# Mutating a minibinder against ATP synthase subunit delta

The starting design is a 71-residue minibinder with three helices. Its target is ATP synthase subunit delta from Chloroflexota, possibly just one domain of that protein. No measured data back these structures or binding outcomes; all are computed.

Target sequence: MALGRSGARYAQALFELASQESNYEGWLNELIEVQEVLSNQDFKNLLNHAEVSVEQKHSAVEEAFNDNHQMIKNLVLLLIKNSATDCINDLVENYENLLDIHFGRQRIEVTTAVALDAAQITSMTEVVRQIVDKEVVLDSHVDESIIGGVVIRIGDQLLDGSIKTQLNDMRKAIKSGVI

Starting design: MSKKKEISKKEMFVIKFELLLFIAGDDPEARKEILELFEEFVKAYNDEKYQKLYIKAVQFYKKISKKKKKK

Modelled complex:
Amino acid sequence: MALGRSGARYAQALFELASQESNYEGWLNELIEVQEVLSNQDFKNLLNHAEVSVEQKHSAVEEAFNDNHQMIKNLVLLLIKNSATDCINDLVENYENLLDIHFGRQRIEVTTAVALDAAQITSMTEVVRQIVDKEVVLDSHVDESIIGGVVIRIGDQLLDGSIKTQLNDMRKAIKSGVI
Amino acid sequence: MSKKKEISKKEMFVIKFELLLFIAGDDPEARKEILELFEEFVKAYNDEKYQKLYIKAVQFYKKISKKKKKK
Repeated sequence: MALGRSGARYAQALFELASQESNYEGWLNELIEVQEVLSNQDFKNLLNHAEVSVEQKHSAVEEAFNDNHQMIKNLVLLLIKNSATDCINDLVENYENLLDIHFGRQRIEVTTAVALDAAQITSMTEVVRQIVDKEVVLDSHVDESIIGGVVIRIGDQLLDGSIKTQLNDMRKAIKSGVI
Repeated sequence: MSKKKEISKKEMFVIKFELLLFIAGDDPEARKEILELFEEFVKAYNDEKYQKLYIKAVQFYKKISKKKKKK
């Protein structure tokens, strides 16, 4: 099995190191920066090129991530060594999930055709917080292709579709007694 | 079954009702449908916690309706 390609394993290791320095959020911000840089196909091709020496790859990482924490740079080099740069998205997602579990947060992802403003996000976050009695993080996304609908993700639960479709699905669940 | 760090299925439905109410905004038809199903849920599960949340939701949207009429 490709054990060196598991974003979850890299995230867990990095999270444990972050706990020793009490800088969980700072490292998340740096991981997001790494994710953005690695989205550049030319940079990924350079880092994965068999004819580029280890020293040249190390120099490219140092230059690209000059202002980042040394542990983040070391992580990037480890990903290169294990041919795992493509797992960066999974790594960031898993690290974020570890943060949420550690701090007792419930993450809610809401996707709408038109952006929610800050007041709406704050109000929705507070409503959910009162229900679940723990800290809540509401991530708002815009996807103009979802005409007349909304996508809501709560943990592993997904509501996708129009309000009417979502209500019909919920009504079926209530009447069938599956909840 | 809920573990201490997991949201129960019933809590999930209440969260869904509240989020849908907020997204429905000023659409009185959508708001009515959501509140009717929320009431149906509360009757089906007969839990004082959810009854209180339902009543709060009704009162909140009643206040919003009054504020809009004054504008």

The binder's first helix lies across a largely hydrophobic surface that includes the target's Met124, Val128, Ile131, Ile152, Ile154 and Met170. Its second helix runs alongside the target helix bearing Ile163, Leu167 and Ile174. Throughout, residues numbered up to 71 are the binder's, and higher numbers are the target's.

## Step 1

Q: Met12, in the first helix, rests against the target's Ile154 and Gln157. What does Met12 to Ile do?

A: Predicted binding is essentially unchanged, so the mutation is not kept. Isoleucine meets the same partners, suggesting that a flexible hydrophobic side chain and a branched one serve equally well here.

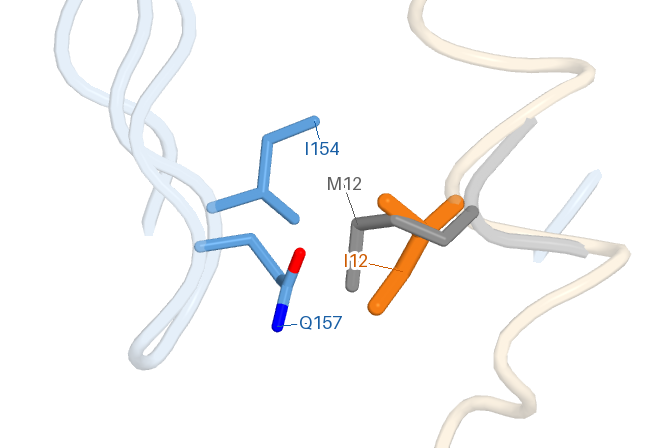
Met12 to Ile beside the target's Ile154 and Gln157, with the old side chain gray, the new one orange and target residues blue. Throughout, dashed lines are the polar contacts of just the one model drawn; the discussion ignores those that don't recur across predictions.

## Step 2

Q: Ala30, in the second helix, has no consistent contact with the target. How does Ala30 to Leu fare?

A: The mutant is a better predicted binder and becomes the best design so far. Leu30 reaches the target's Ile163, which the binder's Ile34 stops touching. Glu33 also gains a salt bridge with the target's Lys164, and Lys10 meets Ile179. The longer side chain probably covers hydrophobic surface that alanine cannot reach.

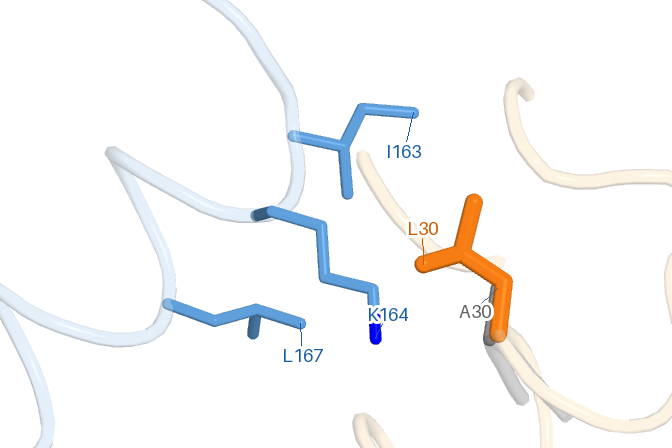
Ala30 to Leu, with the target's Ile163, Lys164 and Leu167.

## Step 3

Q: Ile15, in the first helix, nestles among the target's Val128, Ile131 and Ile154. In the second helix, Ile34 touches Leu167 and Glu40 grazes Lys175. What follows from Ile15 to Ala, Ile34 to Thr and Glu40 to Asp together?

A: The predicted effect is strongly negative, and all three are dropped. The binder can no longer be placed reliably, so its contacts cannot be read. Shrinking one hydrophobic side chain and making another polar plausibly undermines both helices' hold, but no single mutation can be blamed.

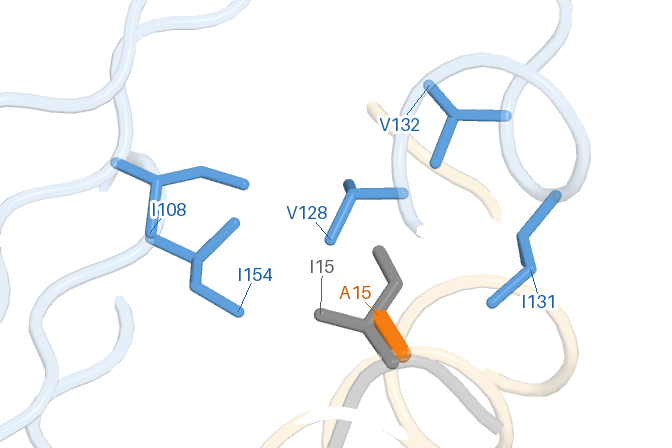
Ile15 to Ala, with the target's Ile108, Val128, Ile131, Val132 and Ile154.

## Step 4

Q: Lys5, in the N-terminal loop, forms a backbone hydrogen bond with the target's Lys134. What happens with Lys5 to Trp?

A: This gives a poorer predicted binder, and lysine stays. Trp5 only brushes the target's Ile101, the hydrogen bond is gone, and Lys10 loses Ile179. Since that bond involves the backbone, the bulky ring may shift the loop without finding a pocket in return.

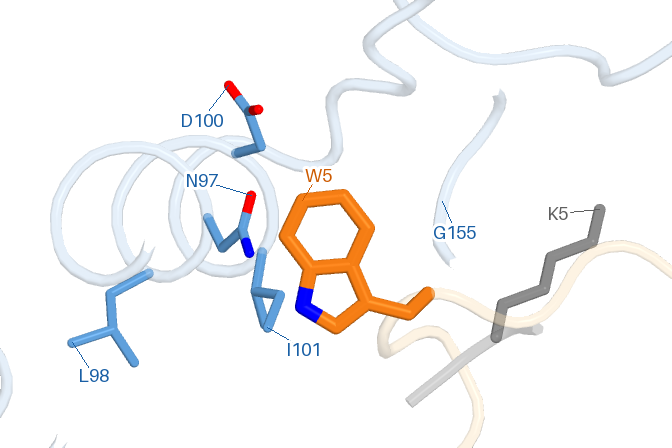
Lys5 to Trp, with the old binder overlaid on the new pose, near the target's Asn97, Leu98, Asp100, Ile101 and Gly155.

## Step 5

Q: Leu20, in the first helix, lies against the target's Ile163 and Gln166. What is the effect of Leu20 to Gln?

A: The prediction hardly moves, and leucine is retained. Gln20 still touches Ile163 and hydrogen-bonds to Gln166, while the binder's Ile23 picks up Ile152 and Ile34 regains Ile163. These gains may offset the cost of placing an amide beside hydrophobic surface.

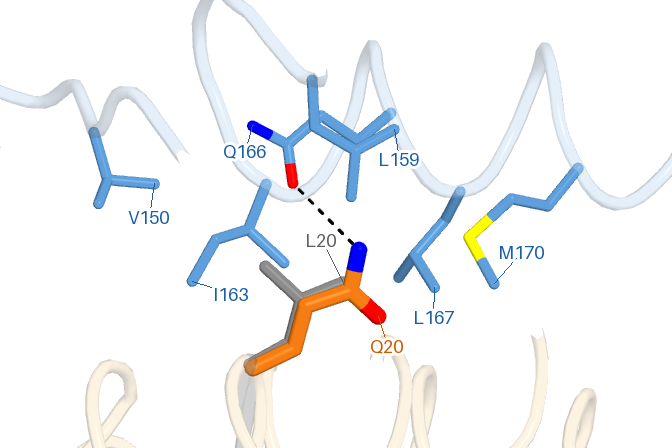
Leu20 to Gln, with the target's Val150, Leu159, Ile163, Gln166, Leu167 and Met170.

## Step 6

Q: In the first helix, Glu11 touches the target's Ile131 and Phe17 touches Met170. Tyr45, in the second, leans on Ile179. How do Glu11 to Lys, Phe17 to Tyr and Tyr45 to Lys fare together?

A: Their predicted effect is negative, so none is carried forward. Lys11 keeps Ile131, and Lys45 keeps Ile179 while adding a hydrogen bond to its backbone. Tyr17, however, hardly reaches Met170. The binder's Lys10, Phe13 and Leu37 also lose Ile179, Ala173 and Ile174, respectively. Looser packing along this target helix may outweigh the new bond, though this step cannot separate the mutations.

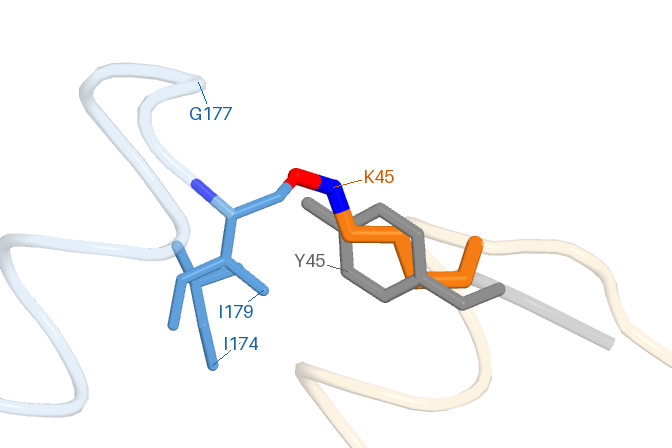
Tyr45 to Lys, with the target's Ile174, Gly177 and Ile179.

## Step 7

Q: Lys16, in the first helix, sits against the target's Leu159 and Met170. What does Lys16 to Ala do?

A: A better predicted binder results, and it becomes the best design so far. Ala16 touches only Met170, but the binder's Leu20 now reaches Ile152 and Lys9 meets Ile179. Burying a charge among hydrophobic residues is costly, so alanine probably removes that penalty and may let the helix settle closer.

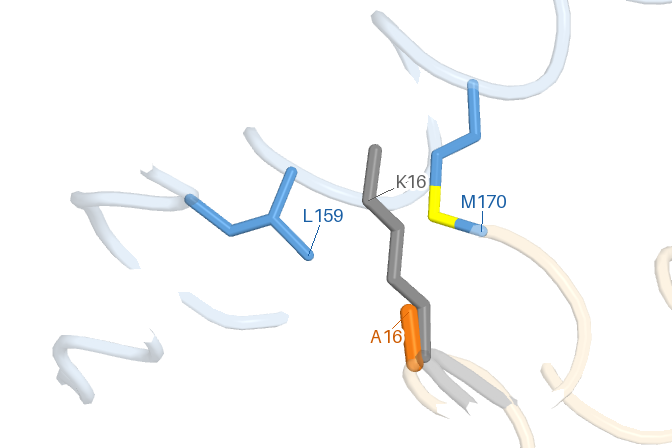
Lys16 to Ala, with the target's Leu159 and Met170.

## Step 8

Q: Phe17 still rests on the target's Met170. What does Phe17 to Tyr do by itself?

A: The mutant is a much poorer predicted binder and is discarded. As in step 6, Tyr17 makes only marginal contact with Met170, Phe13 loses Ala173 and Leu37 loses Ile174. New contacts from Ile15, Leu20 and Glu40 to the target's Val132, Gln166 and Arg171 do not compensate. Tyrosine adds only a hydroxyl, so this site probably lacks the room or a partner for a polar group. The same mutation may explain much of step 6.

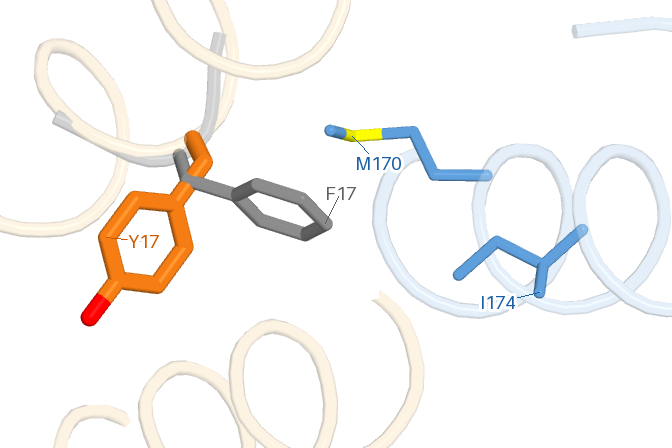
Phe17 to Tyr, with the target's Met170 and Ile174.

## Step 9

Q: Val14, in the first helix, touches the target's Ile131, and Tyr45 touches Ile179. Lys68, in the third helix, has no regular partner on the target. What comes of Val14 to Ala, Tyr45 to Thr and Lys68 to Leu?

A: The combination is neutral for predicted binding and is not adopted. Ala14 still meets Ile131, Thr45 just skims Ile179, and Leu68 stays uninvolved, while Ile34 regains Ile163. Unless opposing effects cancel, bulk at positions 14 and 45 seems dispensable.

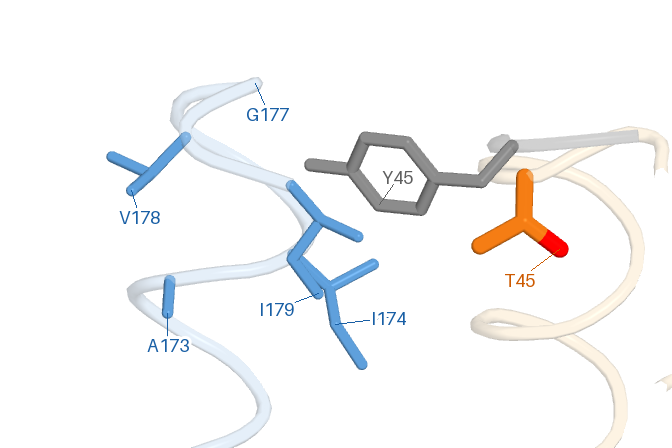
Tyr45 to Thr, with the target's Ala173, Ile174, Gly177, Val178 and Ile179.

## Step 10

Q: In the first helix, Leu19 touches the target's Met124, Val128 and Ile152; Phe22 touches Ser123, Met124 and Val127; and Ile23 touches Met124, Val150 and Ile163. Phe60, in the third, makes no lasting target contact. What about Leu19 to Ile, Phe22 to Gly, Ile23 to Leu and Phe60 to Arg?

A: The predicted effect is positive, and all four enter the best design so far. Ile19 keeps the old partners and adds the target's Ile108, while Leu23 lies against Val110, Leu116 and Val150. Gly22 only grazes Gln120 and Met124, and Arg60 now covers Val127. The binder's Lys49 loses a hydrogen bond to the backbone of Ile131. Removing the ring at position 22 may let the reshaped neighbours reach further toward the target's strands, but the credit belongs to the group.

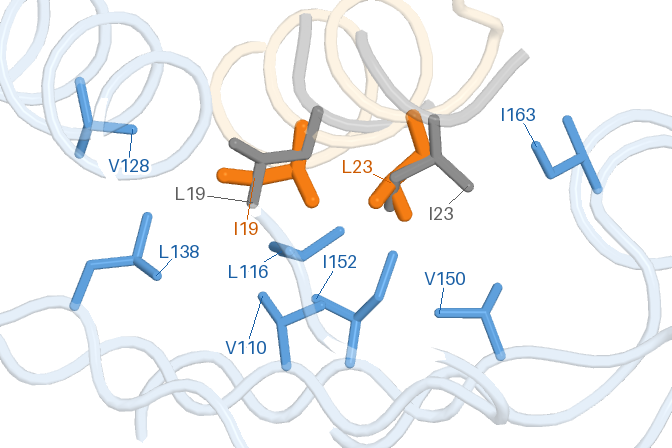
Leu19 to Ile and Ile23 to Leu, with the target's Val110, Leu116, Val128, Leu138, Val150, Ile152 and Ile163.

## Step 11

Q: Lys4, in the N-terminal loop, has no stable target contact. Phe17 touches the target's Met170, and Ile19 sits among Ile108, Met124, Val128 and Ile152. How do Lys4 to Tyr, Phe17 to Asp and Ile19 to Leu fare?

A: This is a far poorer predicted binder, with no dependable placement on the target, and the mutations are dropped. Asp17 is the likeliest culprit, since it puts a charge where even tyrosine is unfavorable, whereas earlier designs accommodate Leu19. That remains an inference, because the three come together.

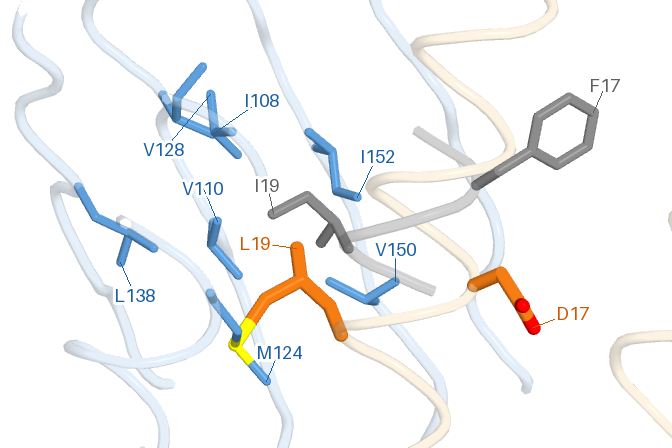
Ile19 to Leu and Phe17 to Asp, with the target's Ile108, Val110, Met124, Val128, Leu138, Val150 and Ile152.

## Step 12

Q: Lys9, early in the first helix, leans on the target's Ile179. What does Lys9 to Leu do?

A: Predicted binding stays level, and lysine remains. Leu9 keeps the same contact. Ile7 and Leu23 gain the target's Val132 and Ile152, while Lys10 loses Ile179. The hydrocarbon stem of lysine may already supply what this spot needs.

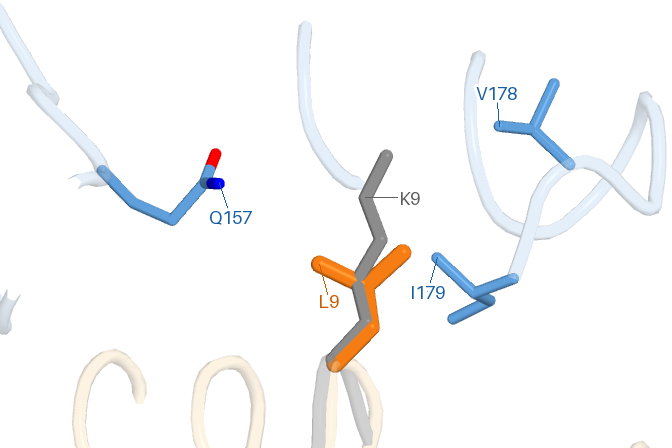
Lys9 to Leu, with the target's Gln157, Val178 and Ile179.

## Step 13

Q: Ile7, in the N-terminal loop, touches the target's Gln106, and Met12 touches Ile154 and Gln157. Leu37, in the second helix, meets Leu167, Arg171 and Ile174. What follows from Ile7 to Leu, Met12 to Ile and Leu37 to Val?

A: Together they make a better predicted binder, now the best design so far. Leu7 and Ile12 keep their partners, and Val37 gives up Ile174. Elsewhere, Lys3 hydrogen-bonds to the backbone of the target's His102, Ile34 regains Ile163, and Glu40 meets Arg171. The smaller valine may let the second helix sit closer. Met12 to Ile is neutral alone in step 1, which hints at the other two without isolating either.

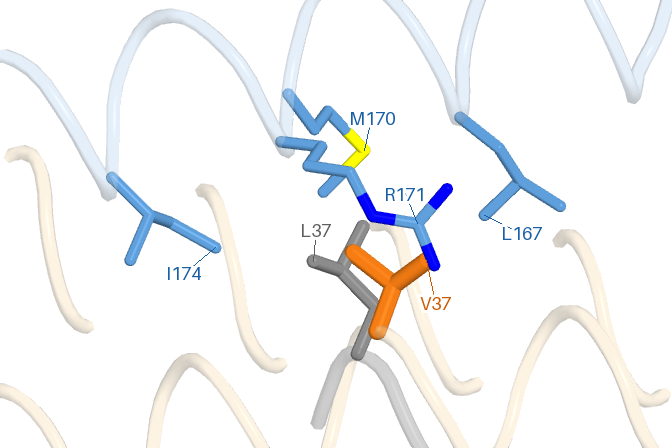
Leu37 to Val, with the target's Leu167, Met170, Arg171 and Ile174.

## Step 14

Q: Lys32, in the second helix, does not regularly touch the target. What happens with Lys32 to Glu?

A: The charge reversal makes no real difference to predicted binding and is not kept. Glu32 also stays clear of the target, which probably explains the tolerance. Glu33 gains contact with the target's Leu167, and Lys3 loses its bond to His102.

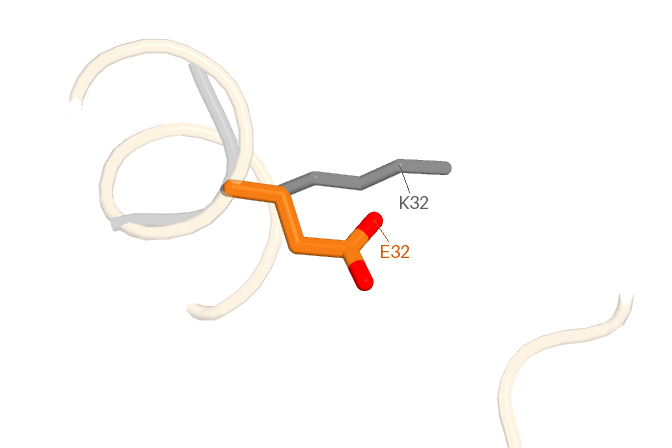
Lys32 to Glu, with no target residue near enough to be drawn.

## Step 15

Q: Glu18, in the first helix, touches the target's Val127 and Ile131. In the second, Ile34 touches Ile163 and Leu167, Glu40 forms a salt bridge with Arg171, and Phe41 covers Ile174 and Ile179. What about Glu18 to Ile, Ile34 to Leu, Glu40 to Asp and Phe41 to Tyr?

A: The predicted effect is negative, and none is retained. Ile18 and Tyr41 keep their partners, but Leu34 loses Ile163, and the shorter Asp40 loses the salt bridge and only brushes Ile174. Ile15, Ile19 and Leu20 gain the target's Ile108, Val110 and Gln166, while Lys3, Phe13 and Ala16 lose His102, Ala173 and Met170. A weaker hold on the target helix bearing Met170 and Arg171 is a plausible cause, though the blame cannot be divided.

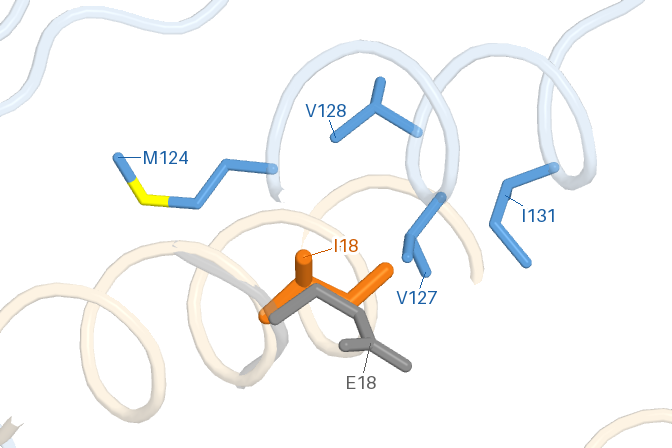
Glu18 to Ile, with the target's Met124, Val127, Val128 and Ile131.

## The final design

The best design overall comes from step 13 and carries the mutations of steps 2, 7, 10 and 13. It is a far better predicted binder than the start, and its interface is modelled with confidence.

Final design: MSKKKELSKKEIFVIAFEILLGLAGDDPELRKEILEVFEEFVKAYNDEKYQKLYIKAVQRYKKISKKKKKK

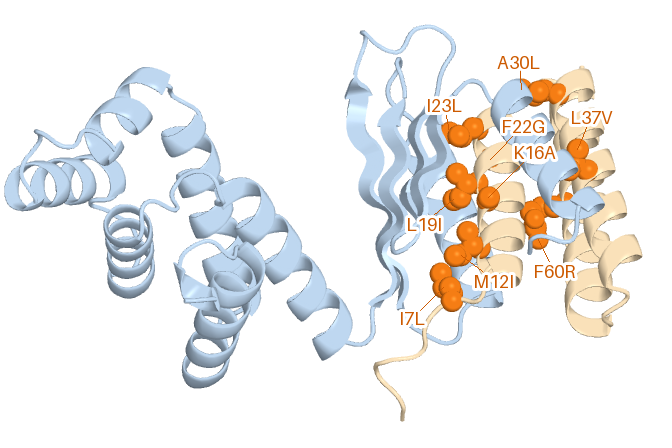
The whole final complex, with the target pale blue, the binder pale orange and side chains that differ from the start as orange spheres.

## What this target wants

The predictions favor a hydrophobic face on the binder's first helix. Ile15, Ile19 and Leu23 supply aliphatic side chains for the surface running from the target's Ile131 and Ile154 to Val110 and Leu116. Phe13 and Phe17 meet Met170, and a small, uncharged Ala16 is preferred to lysine beside them.

On the second helix, the predictions favor leucine at position 30 to reach the target's Ile163. The best design continues that hydrophobic strip with Ile34, Val37 and Phe41, and has Glu40, long enough to pair with Arg171, although none of these is tested alone. Positions 9, 12, 20 and 32 tolerate the alternatives tried.

The predictions argue most clearly against a polar group at position 17, and also against tryptophan at position 5. They suggest caution over trimming Ile15, replacing Ile34 or shortening Glu40, mutations seen only in unfavorable combinations.